The target is a bacterial HEAT repeat domain-containing protein.

Target sequence: MRRAVTEGLRIWTSRDYFKQHPEIAVQLLSKLNDDESEYVRKSVGNALKDISKKHEKLVINELEQWDLSKKTINQVYKYAMKYIQKKGGHAL

Starting nanobody binder, numbered sequentially along its chain: AVQLQASGGGFVQPGGSLRLSCAASGFTFSPFLMGWFRQAPGKEREFVSAIIGGGVRTYYADSVKGRFTISRDNSKNTVYLQMNSLRAEDTATYYCARLDPAEDSDSPNGFEVDVWGQGTQVTVSS

Predicted structure:
Amino acid sequence: MRRAVTEGLRIWTSRDYFKQHPEIAVQLLSKLNDDESEYVRKSVGNALKDISKKHEKLVINELEQWDLSKKTINQVYKYAMKYIQKKGGHAL
Amino acid sequence: AVQLQASGGGFVQPGGSLRLSCAASGFTFSPFLMGWFRQAPGKEREFVSAIIGGGVRTYYADSVKGRFTISRDNSKNTVYLQMNSLRAEDTATYYCARLDPAEDSDSPNGFEVDVWGQGTQVTVSS
């Protein structure tokens, strides 16, 4: 069941779909942030990263609710925040 | 350059309080996890506390839960550690750090240090 939902999300998480339905995509992806499969978790994180390129506040607001003390969720957060943090981490 | 400047350490009696501050510069502060670590003489640095970019979630080592409170002010690029009910075993050099989430299971607190700040000494003694 969970893998079938992940495969559907991968098909529907193209950049065009995310542009039209970012709130829905973030909600669906967030439900999988603790999935047992590292493959699913990496896909979720990278999809959230892509959404964050044009919907930074939406993604940050969701991710800030996550429990980062859990290793699996921590991993997804790292992938999801990679774009925002790479932009902001350079010396000024 | 990225810089983290900790201050506010000092001498205090058991049961006392101190507030540490960490001023950050050289990077966009608000999206980064920030934290505090400490090192007592002859021991390795240990995790104390962490706070997410927006401040809505905080994390603490078991030894300080209920006594220490981490906070941040993103308008001032500053992280704070309020230390109450201090004990002799809290004596250490305290370091502010910019954090990343851990990539593997070997990190007991789930966080890795990206940038270390300068330390500030806290001494709790009668």
């Amino acid at each position: 069941m969970r893998r079938a939902v992940t495969e559907g999300l991968r098909i529907w998480t193209s950049r065009d779909y995310f542009k039209q339905h970012p709130e829905i995509a973030v909600q669906l992806l967030s439900k999988l942030n603790d999935d047992e499969s590292e493959y699913v978790r990496k896909s979720v994180g990278n999809a959230l990263k892509d959404i964050s390129k044009k919907h930074e506040k939406l993604v940050i607001n969701e991710l800030e609710q996550w429990d980062l003390s859990k290793k699996t969720i921590n991993q997804v957060y790292k992938y999801a925040m990679k774009y925002i943090q790479k932009k902001g981490g350079h010396a000024l | 350059a990225v810089q983290l400047q900790a201050s506010g350490g000092g001498f205090v009696q058991p049961g006392g309080s101190l507030r540490l501050s960490c001023a950050a510069s050289g990077f966009t502060f608000s999206p980064f996890l920030m934290g505090w670590f400490r090192q007592a003489p002859g021991k390795e640095r240990e995790f104390v506390s962490a706070i997410i970019g927006g401040g809505v979630r905080t994390y603490y080592a078991d030894s300080v839960k209920g006594r220490f409170t981490i906070s941040r002010d993103n308008s001032k690029n500053t992280v704070y550690l309020q230390m109450n009910s201090l004990r002799a075993e809290d004596t250490a050099t305290y370091y502010c750090a910019r954090l990343d989430p851990a990539e593997d299971s070997d990190s007991p607190n789930g966080f890795e240090v990206d940038v270390w700040g300068q330390g500030t000494q806290v001494t709790v003694s009668s």

Every structure and effect on binding here is a prediction model's plausible estimate, and none has been measured.

## Variant 1: F111I

How does the starting design fare with F111I in CDR3?

Result: It ranks far worse. F111 rests against target L68, and with isoleucine the binder cannot be placed confidently. Both side chains are hydrophobic, so the ring's reach and broad face probably matter.

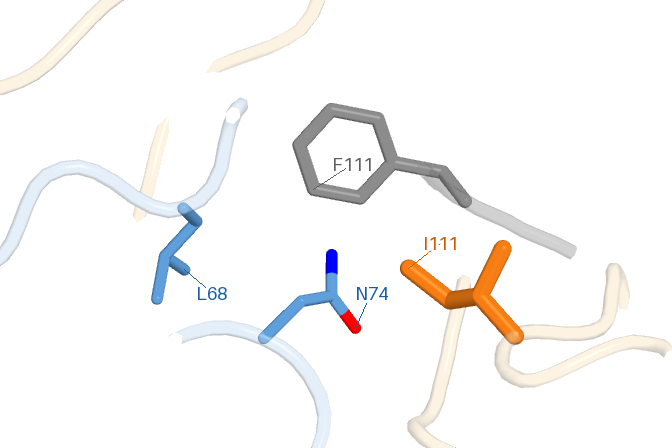
F111I laid onto the earlier pose, with the old side chain gray, the new one orange, and target L68 and N74 blue. In every panel, a dashed line is a polar contact in that particular model; the text counts only contacts that most of the models share.

## Variant 2: G53L

What happens when G53L adds a side chain to CDR2?

Result: Predicted binding is far weaker. G53 only grazes target E64, and the leucine variant has no reliable pose. There may be no room for a bulky group so close to the target helix.

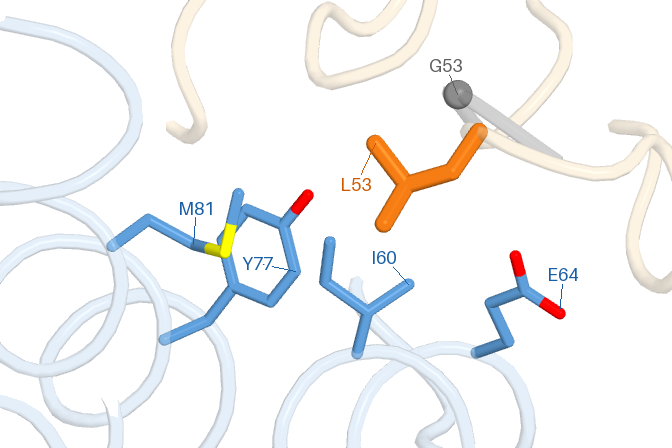
G53L beside target I60, E64, Y77 and M81.

## Variant 3: P31I/G110P

P31I/G110P removes a proline from CDR1 and adds one to CDR3. Where does the pair rank?

Result: It ranks better and becomes the running best. I31 keeps the contact with target I84 and the backbone hydrogen bond to Q85, and now also packs against Q85. P110 retains the backbone bond to target N74 and adds contact with S69. Either gain in packing could be responsible.

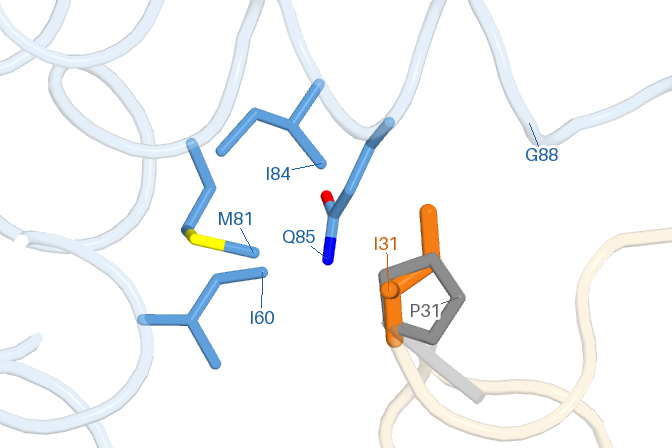
P31I among target M81, I84, Q85 and G88.

## Variant 4: F32I/I52R

Does F32I/I52R, spanning CDR1 and CDR2, help or hurt?

Result: It comes out far behind in the prediction, with no dependable pose. F32 had covered target Q85, G88 and G89, while I52 lay against target E64, L68 and Y77. Losing the ring or forcing a long, charged arginine into a largely nonpolar contact could each do harm.

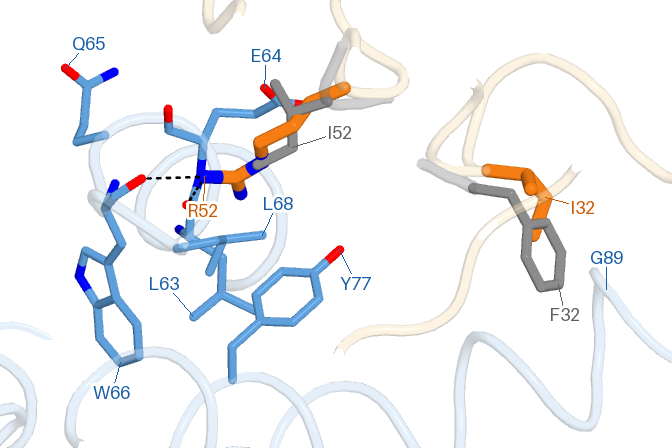
I52R and F32I with target E64, L68, Y77 and G89.

## Variant 5: R57E

What follows from reversing a CDR2 charge with R57E?

Result: The mutation is predicted to weaken binding greatly, and no convincing complex emerges. R57 lies along target Q65, W66 and D67, hydrogen bonding to the backbone of the first two. Glutamate cannot donate those bonds and is probably repelled by target E64 and D67.

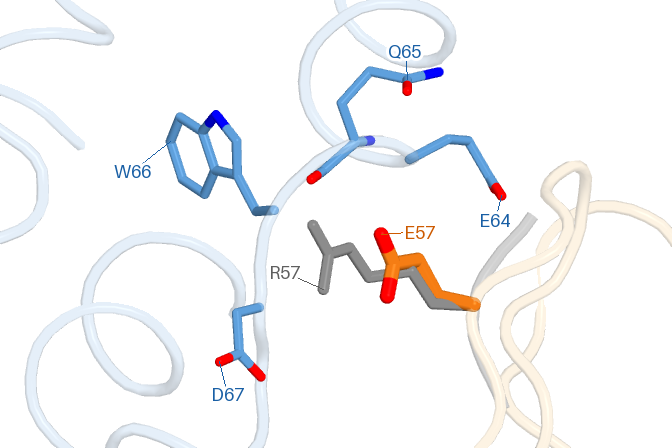
R57E laid onto the earlier pose near target E64, Q65, W66 and D67.

## Variant 6: L33Y

How does L33Y, a larger side chain in CDR1, compare with the running best?

Result: It ranks far worse. L33 makes a nonpolar contact with target L68, whereas tyrosine leaves the binder's placement uncertain. The rigid ring and its hydroxyl may not fit the space that leucine occupies.

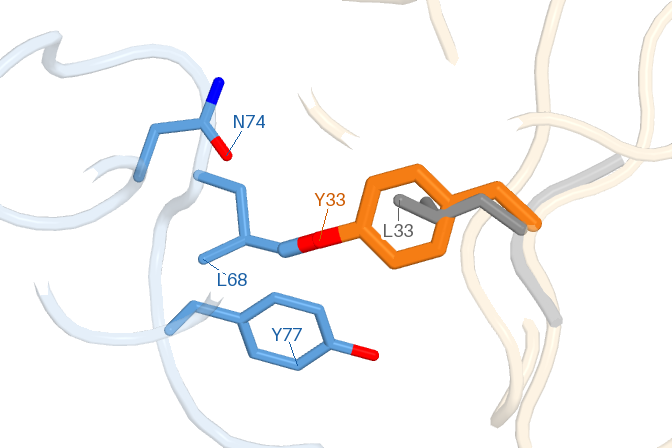
L33Y near target L68, N74 and Y77.

## Variant 7: L33F/Y59F

What if L33F/Y59F puts phenylalanine into both CDR1 and CDR2?

Result: Predicted binding is much weaker, without a trustworthy pose. A ring at 33 may again crowd target L68. However, Y59 packs against target L68 and S69 and hydrogen bonds to the L68 backbone, so losing its hydroxyl could also be the cause.

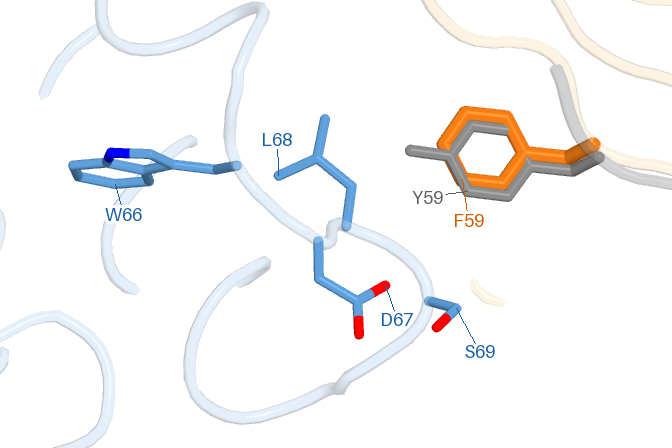
Y59F along target W66, D67, L68 and S69.

## Variant 8: I31D

What does an acidic residue do in CDR1, as in I31D?

Result: The variant falls far behind in the prediction and finds no settled pose. I31 had packed against target I84 and Q85. Aspartate offers little nonpolar surface, and shielding its charge from water beside I84 is probably costly.

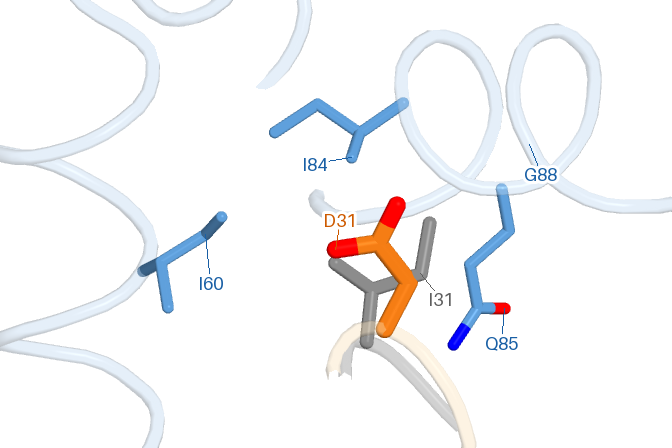
I31D laid onto the earlier pose near target I60, I84, Q85 and G88.

## Variant 9: G54S/P110S

G54S/P110S introduces serines into CDR2 and CDR3. What is the net effect?

Result: It ranks about the same, and the running best stays. S54 hydrogen bonds to target E64, as the glycine backbone did. S110 trades proline's contacts with target S69 and N74 for a bond to the L68 backbone. Binder D100 gains contact with target K78, while other binder contacts with K71, N74 and Y77 disappear. The gains and losses appear to cancel.

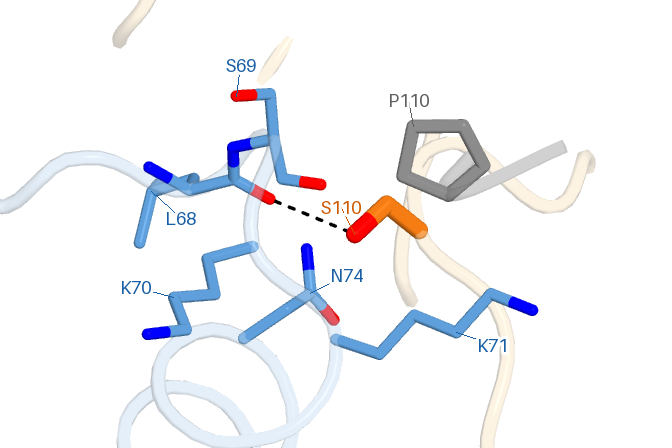
P110S beside target L68, S69, K71 and N74.

## Variant 10: F32Y

How does adding a hydroxyl in CDR1 through F32Y affect the ranking?

Result: The variant ranks worse. Y32 gains a hydrogen bond to the backbone of target Q85, and binder T28 gains one to that of target G88, but the ring no longer lies against G88. Close packing seems to be worth more here than the added bonds.

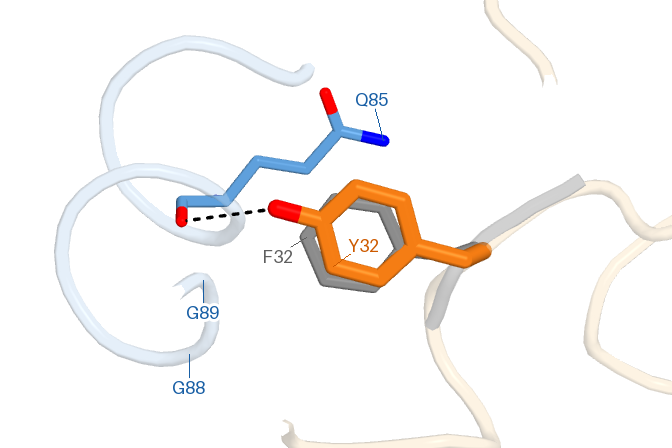
F32Y with target Q85, G88 and G89.

## Variant 11: L33I

L33I moves a side-chain branch in CDR1. What does that do?

Result: It is predicted to strengthen binding and is carried forward. I33 only brushes target L68 and Y77, where leucine packed against L68, and binder T28 gains a bond to the target G88 backbone. These contacts do not clearly explain the gain, though a compact side chain may let neighboring residues settle better.

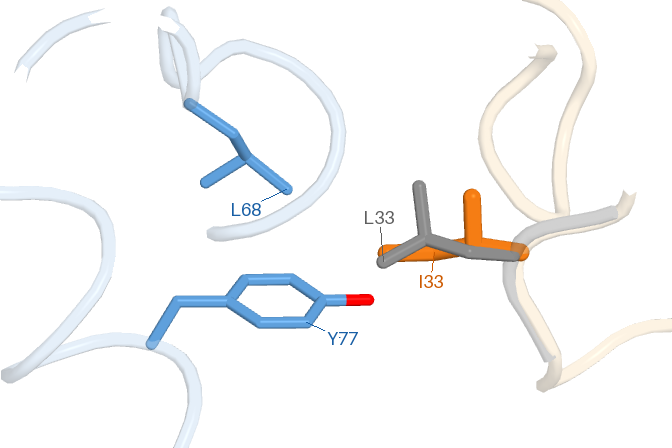
L33I near target L68 and Y77.

## Variant 12: F27N

What comes of exchanging a CDR1 ring for an amide with F27N?

Result: Predicted binding is far weaker. F27 rested on target G89, but N27 makes no lasting contact, and binder T28 loses its backbone-to-backbone bond with target G88. The ring probably both covers the target and holds this part of CDR1 in position.

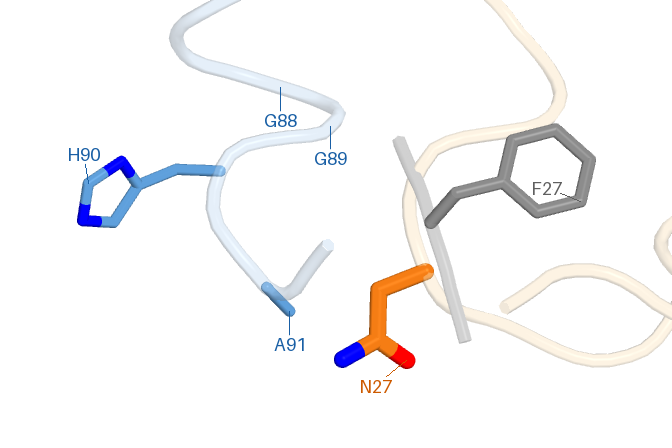
F27N beside target G88, G89, H90 and A91.

## Variant 13: F32G

How does the design respond when F32G removes a CDR1 side chain?

Result: It ranks far worse. Packing across target Q85, G88 and G89 gives way to a faint touch on H90. Binder F27 loses its packing and R98 its hydrogen bond at target G89, although R98 picks up H90. Binder I31 also loses its bond to target Q85, suggesting that F32 organizes the whole patch.

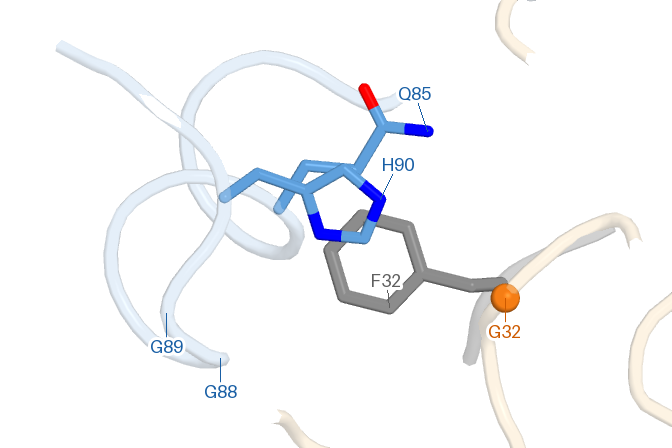
F32G with target Q85, G88, G89 and H90.

## Variant 14: P101N

Where does P101N, in CDR3, stand against the running best?

Result: It comes out ahead in the prediction and is kept. N101 still packs against target Y77 and K78 but lacks proline's backbone bond to K78. Binder S107 now bonds to K78, Y59 bonds to the target W66 backbone, and I33 meets target L68, while binder T28, I52 and P110 each give up a contact. Releasing proline's constraint may let the interface resettle.

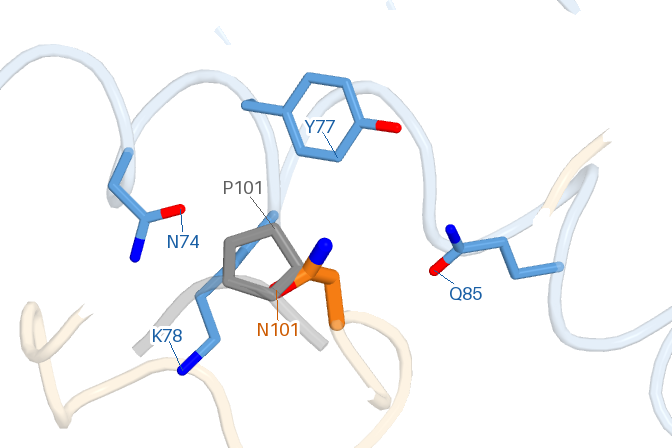
P101N near target N74, Y77, K78 and Q85, with the old binder laid onto the new pose.

## Variant 15: N101D

What happens if N101D turns that amide into an acid?

Result: The mutation is predicted to weaken binding sharply, leaving no credible pose. Although target K78 is positively charged, N101 also lies against target Y77. That partly sheltered spot probably accepts a neutral group more readily than a charge.

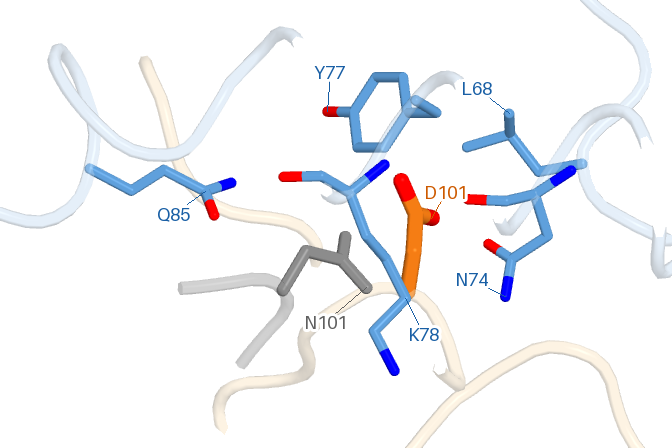
N101D laid onto the earlier pose near target N74, Y77 and K78.

## Variant 16: I52L/A102D

How does I52L/A102D, in CDR2 and CDR3, fare?

Result: It ranks far worse. L52 keeps the contacts with target E64 and L68, but D102 loses alanine's packing against target Q85 and scarcely reaches K78. Binder I33, S107 and P108 lose contacts as P110 and F111 gain them. The aspartate may shift CDR3, but its effect cannot be separated from leucine's.

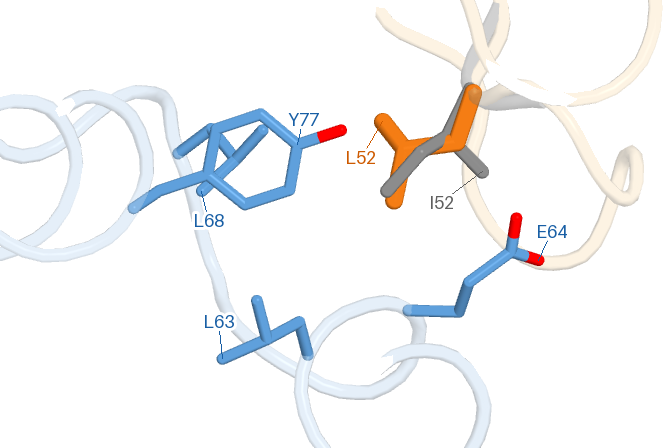
I52L among target L63, E64, L68 and Y77.

## Variant 17: S105Y

What does S105Y, a new ring in CDR3, do to predicted binding?

Result: It is essentially unchanged, and the mutation is not kept. Serine hardly reached target K78, whereas tyrosine lies against K78, Y79 and K82. Binder N109 also gains a backbone bond to K78, while I33 loses target L68. A broader contact surface need not improve the ranking.

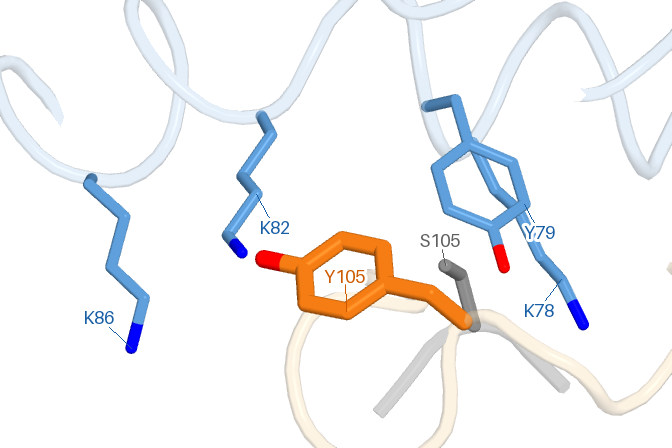
S105Y beside target K78, Y79, K82 and K86.

## Variant 18: P108K

What is the effect of placing a lysine in CDR3 with P108K?

Result: Predicted binding is stronger, making this the running best. P108 touched target K71 and bonded through its backbone to N74, yet K108 has no stable partner. The benefit is probably indirect: binder D100 forms a salt bridge with target K78, N101 hydrogen bonds to target N74, and I52 regains target Y77. These apparently outweigh further losses at binder I33, Y59 and S107.

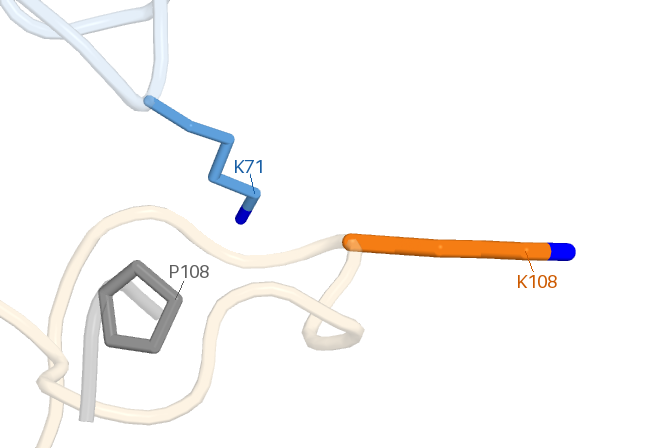
P108K near target K71, with the old binder laid onto the new pose.

## Variant 19: N101P

With K108 in place, how does restoring proline through N101P rank?

Result: It ranks worse. Proline still packs against target Y77 and K78 but loses the hydrogen bonds to N74 and K78. The salt bridge to K78 passes from binder D100 to E112. Asparagine again seems to allow a more favorable arrangement of CDR3.

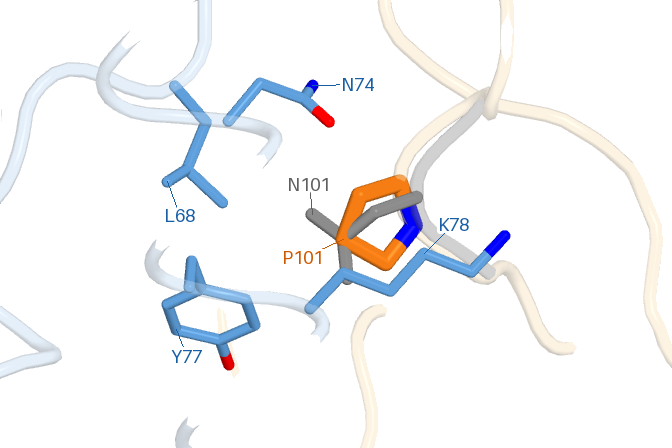
N101P with target L68, N74, Y77 and K78.

## What this target wants

The overall best is variant 18, which carries P31I/L33I/P101N/P108K/G110P. It ranks far better than the start and has a confidently predicted interface.

Final sequence: AVQLQASGGGFVQPGGSLRLSCAASGFTFSIFIMGWFRQAPGKEREFVSAIIGGGVRTYYADSVKGRFTISRDNSKNTVYLQMNSLRAEDTATYYCARLDNAEDSDSKNPFEVDVWGQGTQVTVSS

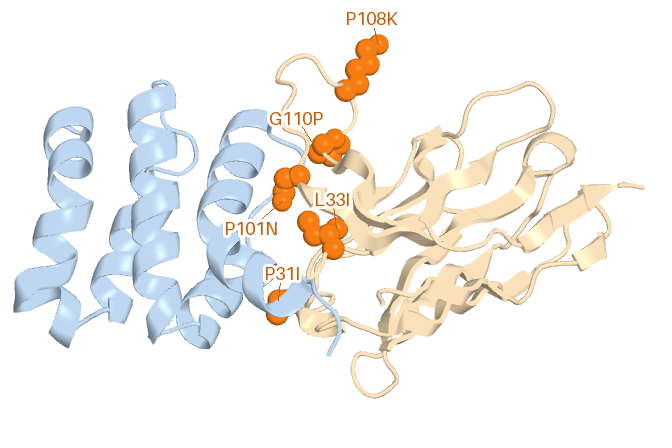
The final complex, with the target pale blue, the binder pale orange, and side chains that differ from the start as orange spheres.

In CDR1, the predictions favor phenylalanines at 27 and 32 over the target's Q85, G88 and G89 patch, where the glycines leave backbone open to a flat ring. Binder T28 pairs with that backbone. A nonpolar residue at 31 suits target I84, and a compact isoleucine at 33 suits target Y77.

In CDR2, they favor keeping I52 against target E64 and Y77, glycine at 53, and the donors R57 and Y59, which bond to the target backbone at Q65, W66 and L68.

In CDR3, they favor F111 against target L68, a neutral N101 bonding to target N74, and acidic D100 and E103 around target K78. Lysine ranks above proline at 108, probably through loop shape, while 105 and 110 appear more tolerant.

The predictions argue against removing the binder's rings at 27, 32 or 111, adding a hydroxyl at 32, adding bulk at 33 or 53, and placing an acid at 31, 57 or 101.